# Mutating a minibinder against a putative Brevundimonas protease/amidase

The starting design is a helical minibinder of 81 residues, set against a putative intracellular protease/amidase from Brevundimonas.

Target sequence: MKAQAAKKTPYRNRFQRVPTRARIGLAMRRDMNFGPLGDVEPMIQAGGLSIAPISTGDASLHVNGVTVLPTAKAGDLESGDLKALVVPGGHSDEAGDKAVRELVDMARSKGLPVIAFGEGVVHATRAAGANPSDYVDAPAVVTDGDVVTMLADRDALSAATARIG

Starting binder: SLEEYAEEILEYIKENEGELKDYLPSKFLKKIVKHVEKAYKEGDEEEIDEIYDFIEEVIEKINKKGVYALVKEDLYKKFNN

Modelled complex:
């Protein structure tokens, strides 16, 4: 019955298998952004990573015509399923800010790096015991324990994310 | 056929749920399954075709980009019921 199959691929394993990649967590925040460093997705993919959004209050976010869905939880930082935490720029209410701080504390307790952008820099620097006012102009930072490193450009961001993979 | 496409979607989701949950929430996958089952029962070929194309696009993006849940807004709203 070949004539009826001509419009579509015949039934069989047409769908590809889904790859397994190392994942990093992304704290979901309203008006989520990466500031002057722009779109982080291609830079993170340079390390062979995928990004797993973690809800901090919202079940989903709309960003640039797509819906961002949570695919990880705080427990995935604890278990080691996530290799880092990203805290983007954006806005949170009091409960959301508390959720972000809890994610940062969890990542740090497991020795995981925190990469932060814009308003998220305050969370990462404060958690590391640094003075956030020393980083007010930083496009992004990455933490390694209590060491805070500024990420001044996209090459620095790519280098930091490549080391995680 | 309608049955073949619907069966392929359901079988794929069932066999790959463990990997798919890294990219799509389990609740959303369950709702997609319900939509496939409803469309098959109703004989809605256009709906089955739309779901099939959506899944193919999602898998392609995952394989090429490692995306963190890029779901088209109109399809998300449609299938999240």
């Amino acid at each position: 019955m070949k004539a009826q199959a001509a419009k579509k691929t015949p039934y069989r394993n047409r769908f590809q298998r889904v790859p397994t990649r190392a994942r990093i967590g992304l704290a979901m925040r309203r008006d989520m952004n990466f500031g002057p460093l722009g779109d982080v997705e291609p830079m993170i993919q340079a390390g062979g990573l995928s990004i797993a959004p973690i809800s901090t209050g919202d079940a989903s976010l709309h960003v640039n015509g797509v819906t961002v869905l949570p695919t990880a939880k705080a427990g995935d930082l604890e278990s080691g399923d996530l290799k880092a935490l990203v805290v983007p720029g954006g806005h949170s209410d009091e409960a959301g800010d508390k959720a972000v701080r809890e994610l940062v504390d969890m990542a740090r307790s497991k020795g995981l790096p925190v990469i932060a952008f814009g308003e998220g820099v305050v969370h990462a620097t404060r958690a590391a015991g640094a003075n956030p006012s020393d980083y007010v102009d930083a496009p992004a930072v990455v933490t390694d324990g209590d060491v805070v490193t500024m990420l001044a450009d996209r090459d620095a961001l790519s280098a930091a994310t490549a080391r995680i993979g | 056929s309608l049955e073949e496409y619907a069966e392929e979607i359901l079988e794929y989701i069932k066999e790959n749920e463990g990997e798919l949950k890294d990219y799509l929430p389990s609740k959303f996958l369950k709702k997609i399954v319900k939509h496939v089952e409803k469309a098959y029962k109703e004989g809605d070929e256009e709906e089955i075709d739309e779901i099939y194309d959506f899944i193919e696009e999602v898998i392609e993006k995952i394989n090429k980009k490692g995306v963190y849940a890029l779901v088209k807004e109109d399809l998300y709203k449609k299938f999240n019921n």

Binder helices 1 and 3 gather around a target loop bearing F15, Q16, V18 and P19, while binder D22 forms a salt bridge with target R23. The binder loop after helix 3, together with helix 4, lies along target V66 through L69. All structures and shifts in binding described here are computed, and none has been checked by experiment.

Each round mutates the baseline, the best binder so far.

## Round 1: V to A at position 67, A to R at position 69

The pair ranks level with the baseline, which stays. Binder V67 only grazes the target, and alanine makes no stable contact. Binder position 69 trades packing on target L69 for contact with V66 and a salt bridge to E41, with no net benefit.

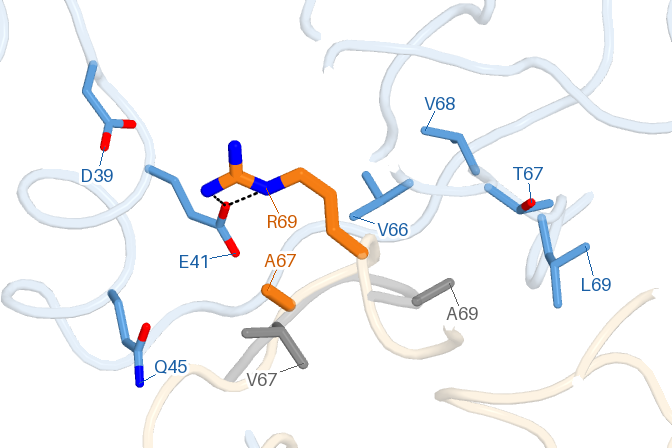
A to R at position 69 and V to A at position 67, with old side chains gray, new ones orange, and target residues including E41, V66 and L69 blue. Here and below, any dashes link polar atoms that lie close in one sampled model; only those that persist from model to model count as bonds in the text.

## Round 2: P to L at position 25, V to H at position 71

These mutations rank lower and are dropped. In the baseline, binder P25 rests on target L69, and binder V71 pairs its backbone with target T67. The variant cannot be placed reliably, so lost proline rigidity is only one possible cause.

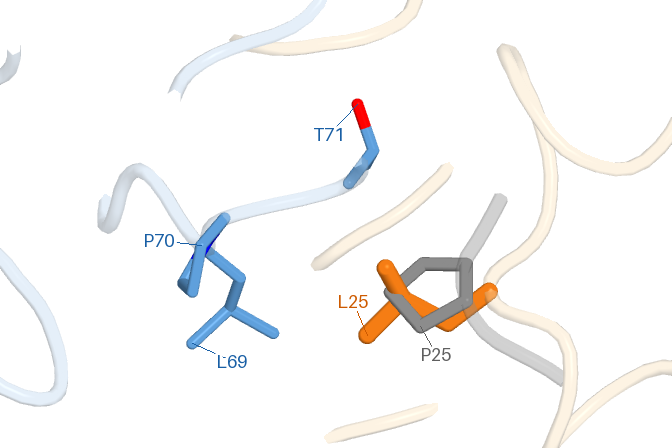
P to L at position 25, beside target L69, P70 and T71.

## Round 3: K to L at position 21, I to L at position 62

The two leucines are computed to be unfavorable together and are not kept. Binder K21 skims target T71, while binder I62 packs against target V18 and P19. Leucine's different branching may fit that loop less well, but the variant's placement is uncertain.

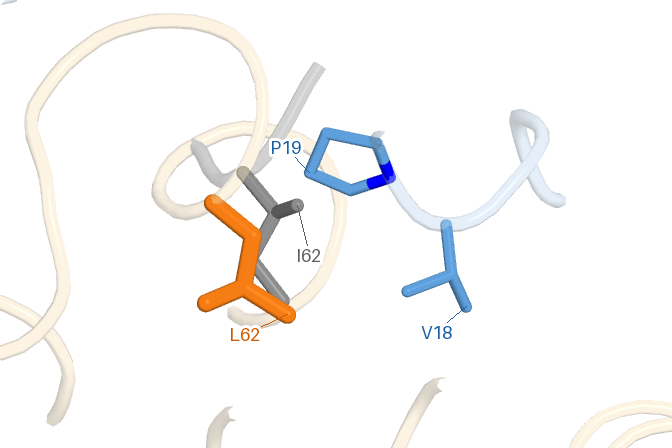
I to L at position 62, with target V18 and P19.

## Round 4: E to F at position 4, K to E at position 21

The ranking hardly moves, and the baseline stands. Before and after, binder positions 4 and 21 merely brush target Y11 and T71, respectively, which may explain their tolerance. Binder Y23 gains contact with target S50, to no evident advantage.

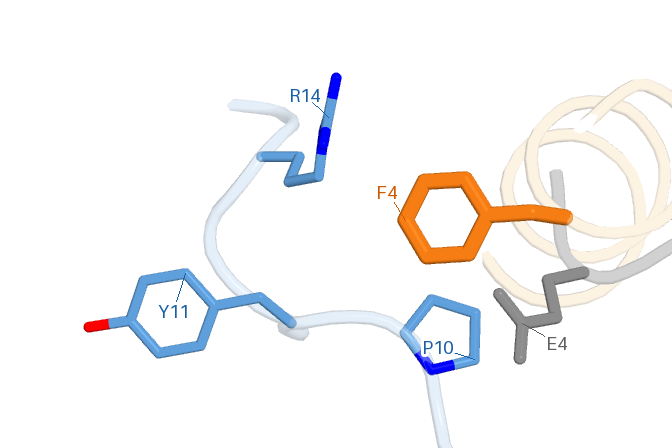
E to F at position 4, near target P10, Y11 and R14.

## Round 5: Y to F at position 12, I to L at position 59

This variant ranks higher and becomes the baseline. In helix 1, binder Y12 packs against target F15 and hydrogen bonds to the Q16 backbone. Phenylalanine gives up that bond but touches both F15 and V18, and binder N16 also reaches target V18. Binder L59 keeps isoleucine's contacts with target F15 and Q16. Fuller nonpolar cover of this loop may be the benefit, though neither mutation is tested alone.

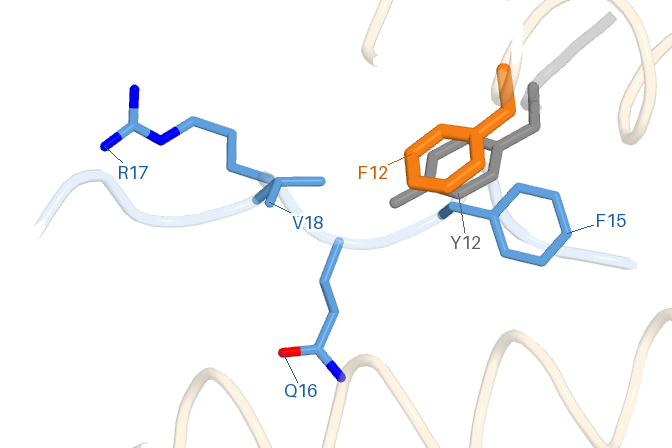
Y to F at position 12, with target F15, Q16, R17 and V18.

## Round 6: K to F at position 21, D to P at position 49

The combination ranks lower and is set aside. Binder K21 scarcely meets the target, D49 has no stable partner there, and the variant yields no dependable complex, so contacts offer no explanation. Proline, lacking a backbone amide hydrogen, may disturb helix 3.

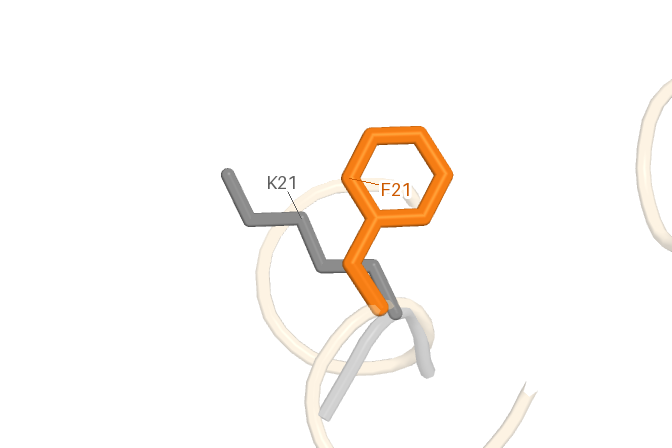
K to F at position 21, with no target residue close enough to draw.

## Round 7: D to S at position 22, L to T at 59, I to L at 62, N to D at 63

Together these are computed to be unfavorable, and none is retained. Binder D22 supplies the salt bridge to target R23, and binder L59 lies against target F15 and Q16. In this baseline, binder I62 and N63 touch target P19 and hydrogen bond to its loop. Serine removes a charge partner and threonine offers less nonpolar surface, but without a trustworthy pose the cause stays open.

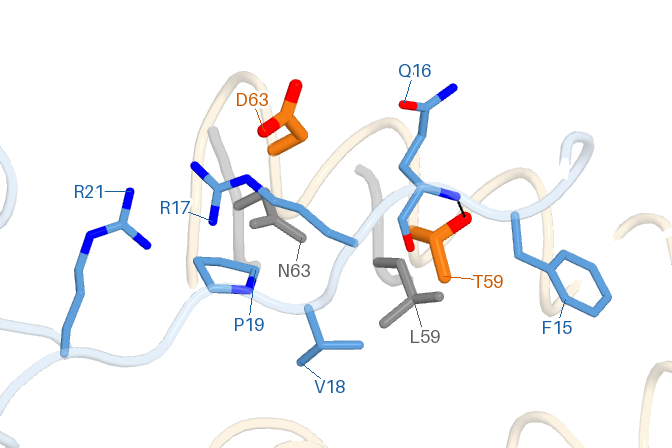
N to D at position 63 and L to T at position 59, along target F15 through P19 and R21.

## Round 8: F to N at position 12, L to F at position 20

The design ranks far lower, leaving the baseline unchanged. Binder F12 and L20 both cover target V18, and F12 also meets target F15. Polar asparagine probably suits this greasy patch poorly, and a ring at position 20 could crowd it. The new arrangement is too uncertain to check either idea.

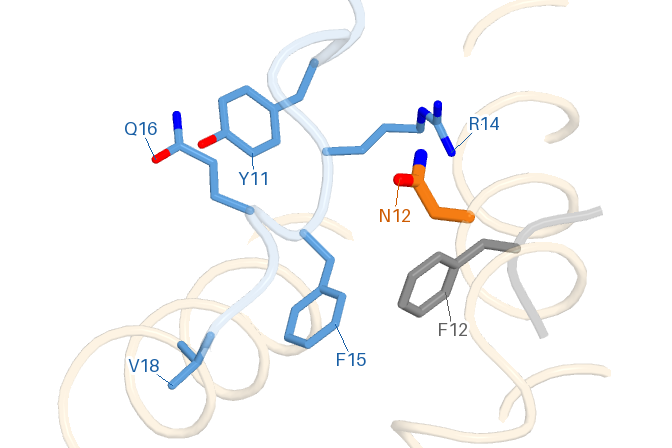
F to N at position 12, near target F15, Q16 and V18.

## Round 9: I to Y at position 9, Y to W at 23, L to S at 24, E to I at 73

This set is computed to be strongly unfavorable and is discarded. Binder I9 packs against target F15, and binder Y23 touches target V18 while hydrogen bonding to the P19 backbone. Binder L24 grazes target T71, and binder E73 meets target H62 and G65. No reliable pose emerges; larger rings at positions 9 and 23 may overfill the space around the target loop.

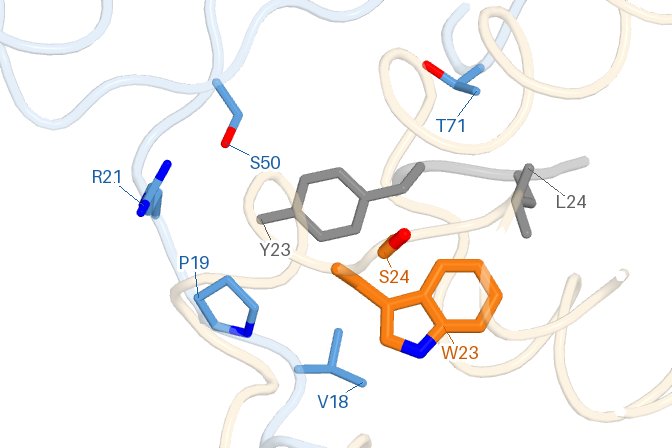
Y to W at position 23 and L to S at position 24, overlaid on the earlier design's pose, with target V18, P19 and T71.

## Round 10: E to Q at position 19, Y to L at 68, A to S at 69, V to I at 71

The variant ranks far higher, and all four mutations carry forward. Binder Y68, although it touches the target in the starting design, has no stable contact in the baseline entering this round. Leucine settles among target M32, F34, E41, I51 and V68, and its backbone hydrogen bonds to E41. Binder Q19 and I71 keep their predecessors' contacts, and position 69 remains marginal.

Elsewhere, the backbones of binder I62 and V67 gain bonds to target Q45 and E41, respectively, while binder N63 loses one to target R21. Leucine's fit in a largely hydrophobic pocket is a plausible explanation, but its contribution is not isolated.

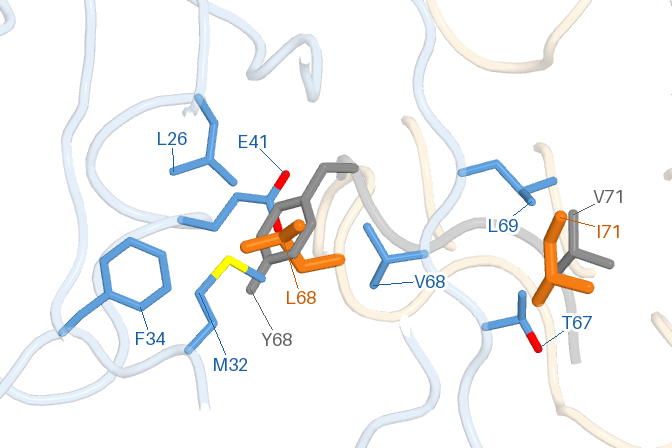
Y to L at position 68 and V to I at position 71, with target M32, F34, E41, T67 and L69.

## Round 11: Y to W at position 23, E to S at position 60

With this pair the design ranks far lower, so the baseline holds. Binder Y23 hydrogen bonds to the target P19 backbone, and binder E60 to target Q16. Tryptophan lacks the hydroxyl and serine has a shorter reach, so both bonds may be at risk, although the variant cannot be positioned with confidence.

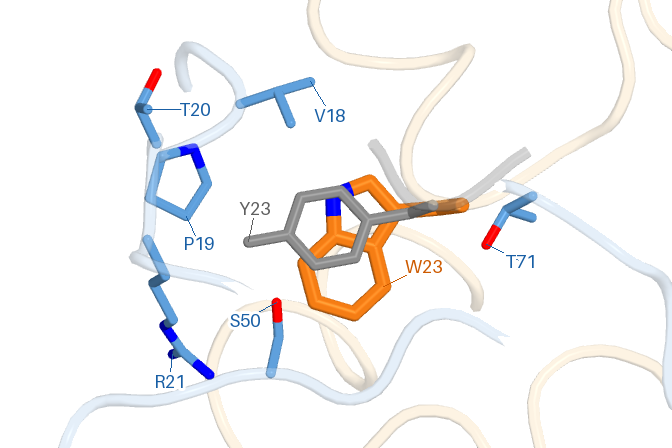
Y to W at position 23, beside target V18, P19, R21 and S50.

## Round 12: E to Q at position 8, K to I at position 65

The result is computed to be about neutral, and neither mutation is adopted. Binder position 8 stays in glancing contact around target F15, as does binder position 65 near target E41, P42 and Q45. These charges appear to contribute little.

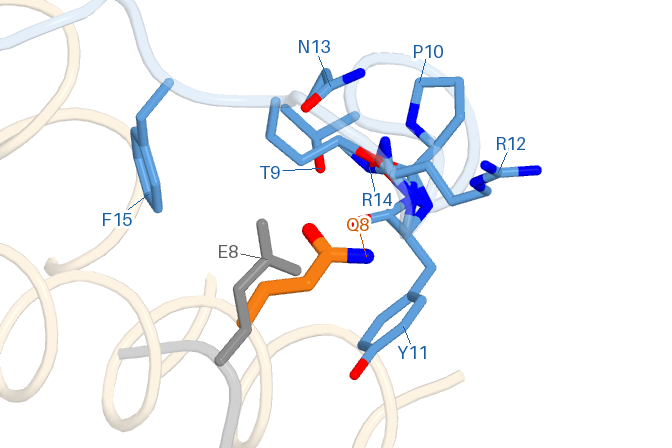
E to Q at position 8, near target P10, R12, R14 and F15.

## Round 13: Y to E at position 5, L to Y at position 75

The pair is computed to be favorable and joins the baseline. Binder position 5 loses its packing against target K8, and position 75 has no stable target contact before or after, so direct contacts do not explain the gain. The effect may be indirect: binder F28 now rests on target L69, and binder E73 gains hydrogen bonds to target H62 and T67.

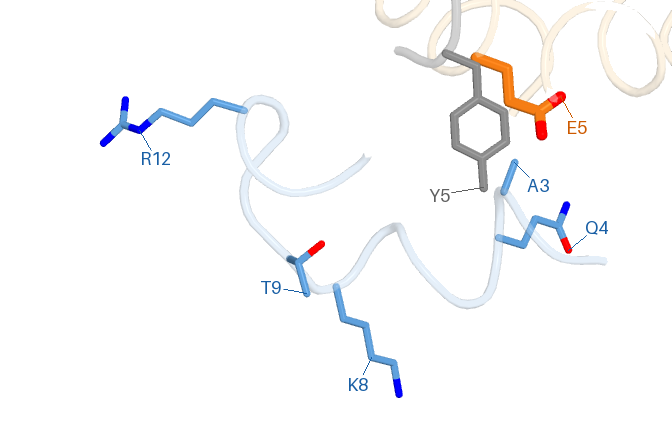
Y to E at position 5, with target K8, T9 and R12.

## Round 14: Q to H at position 19, Y to F at 23, E to K at 45, S to F at 69

These four rank far lower together and are rejected. Binder H19 and F23 still touch target V18, binder position 45 remains without a stable contact, and binder F69 packs against target V66, which serine only brushes. However, phenylalanine at 23 loses the hydrogen bond to the target P19 backbone, and binder I62 loses its bond to target Q45. The missing hydroxyl is a reasonable suspect, though not a proven one.

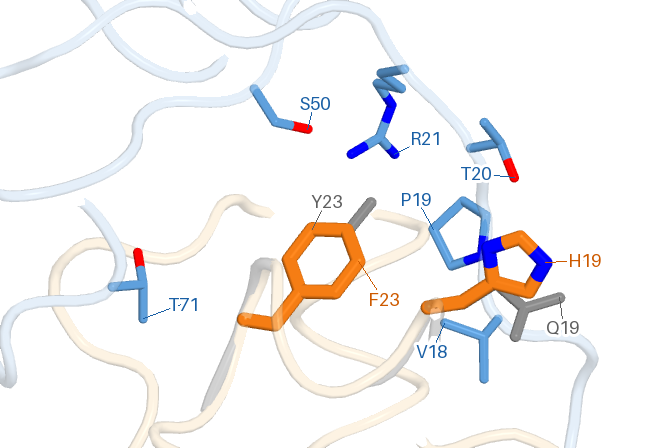
Y to F at position 23 and Q to H at position 19, with target V18, P19, T20 and R21.

## Round 15: E to K at position 11, N to K at 16, L to K at 24, Y to N at 76

The computed effect is strongly unfavorable, and the baseline remains. Binder E11 and L24 have little or no target contact, but binder N16 touches target V18, and binder Y76 spans target H62, T67 and L69. The variant has no dependable placement. Losing the ring could matter, as could adding positive charge near an arginine-rich target loop.

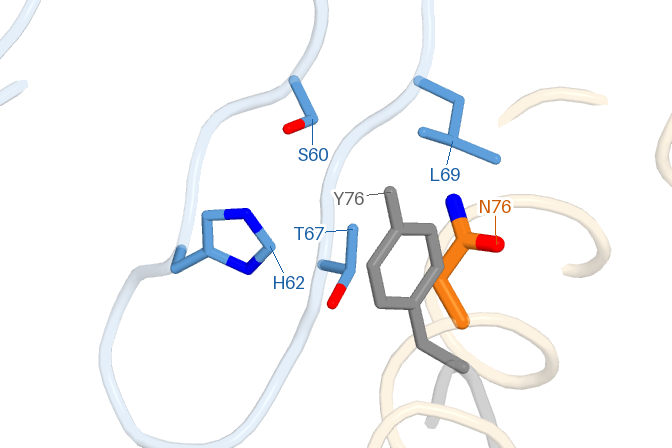
Y to N at position 76, overlaid on the earlier design's pose, with target S60, H62, T67 and L69.

## Round 16: D to Q at position 49, E to K at position 60

This variant ranks far lower and is not kept. Binder position 49 makes no stable target contact either way. Binder E60 hydrogen bonds to target Q16, whereas lysine only grazes it, and binder F28 loses contact with target L69. The lost bond, and perhaps repulsion from the target loop's arginines, could account for the drop.

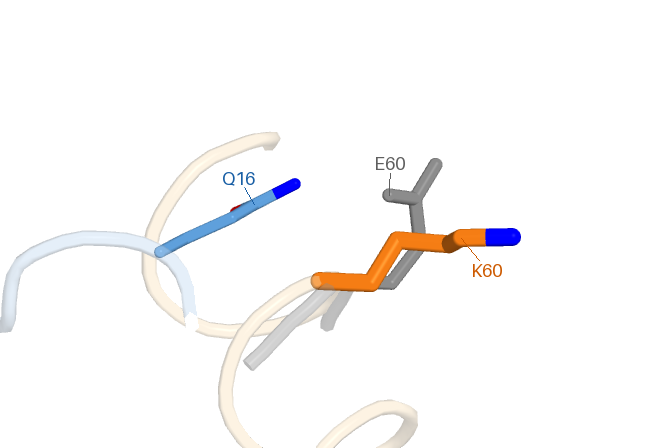
E to K at position 60, beside target Q16.

## The resulting design

The best design is the round 13 baseline, which carries the mutations of rounds 5, 10 and 13. It ranks far higher than the start, and its interface is predicted with confidence.

Final binder: SLEEEAEEILEFIKENEGQLKDYLPSKFLKKIVKHVEKAYKEGDEEEIDEIYDFIEEVLEKINKKGVLSLIKEDYYKKFNN

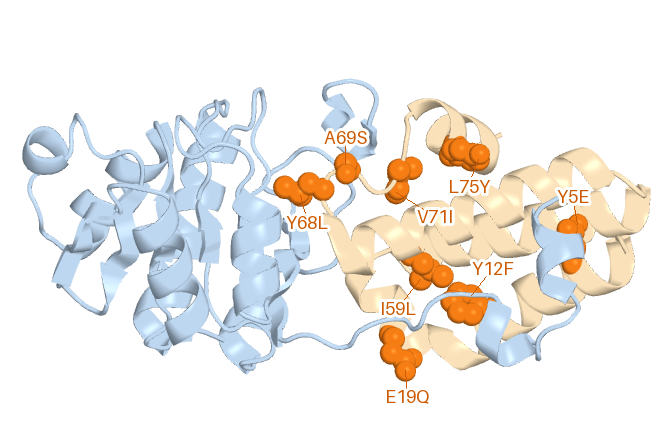
The whole final complex, with the target pale blue, the binder pale orange, and side chains that differ from the start as orange spheres.

## What this target wants from a binder

Because mutations come in groups, preferences at single positions are inferences. Around target F15, V18 and P19, the predictions favor a close nonpolar surface made of binder I9, F12, L20, I55, L59 and I62. They also favor keeping its polar border: binder Y23 with its hydroxyl on the target P19 backbone, binder E60 and N63 bonding to target Q16, and acidic binder D22 opposite target R23.

On the second surface, the favored design has an aliphatic residue, binder L68, against target M32, F34 and I51. Binder I71 pairs its backbone with target T67, binder E73 hydrogen bonds to target H62 and T67, and the rings of binder P25, F28 and Y76 cover target L69.

The predictions disfavor combinations that replace binder Y23 even with another aromatic, make position 12 small and polar, shorten E60 or reverse its charge, put proline in helix 3, or add lysines while removing Y76. Changes at the binder's rim, in positions 4, 8 and 65, appear tolerated but bring no predicted gain in binding.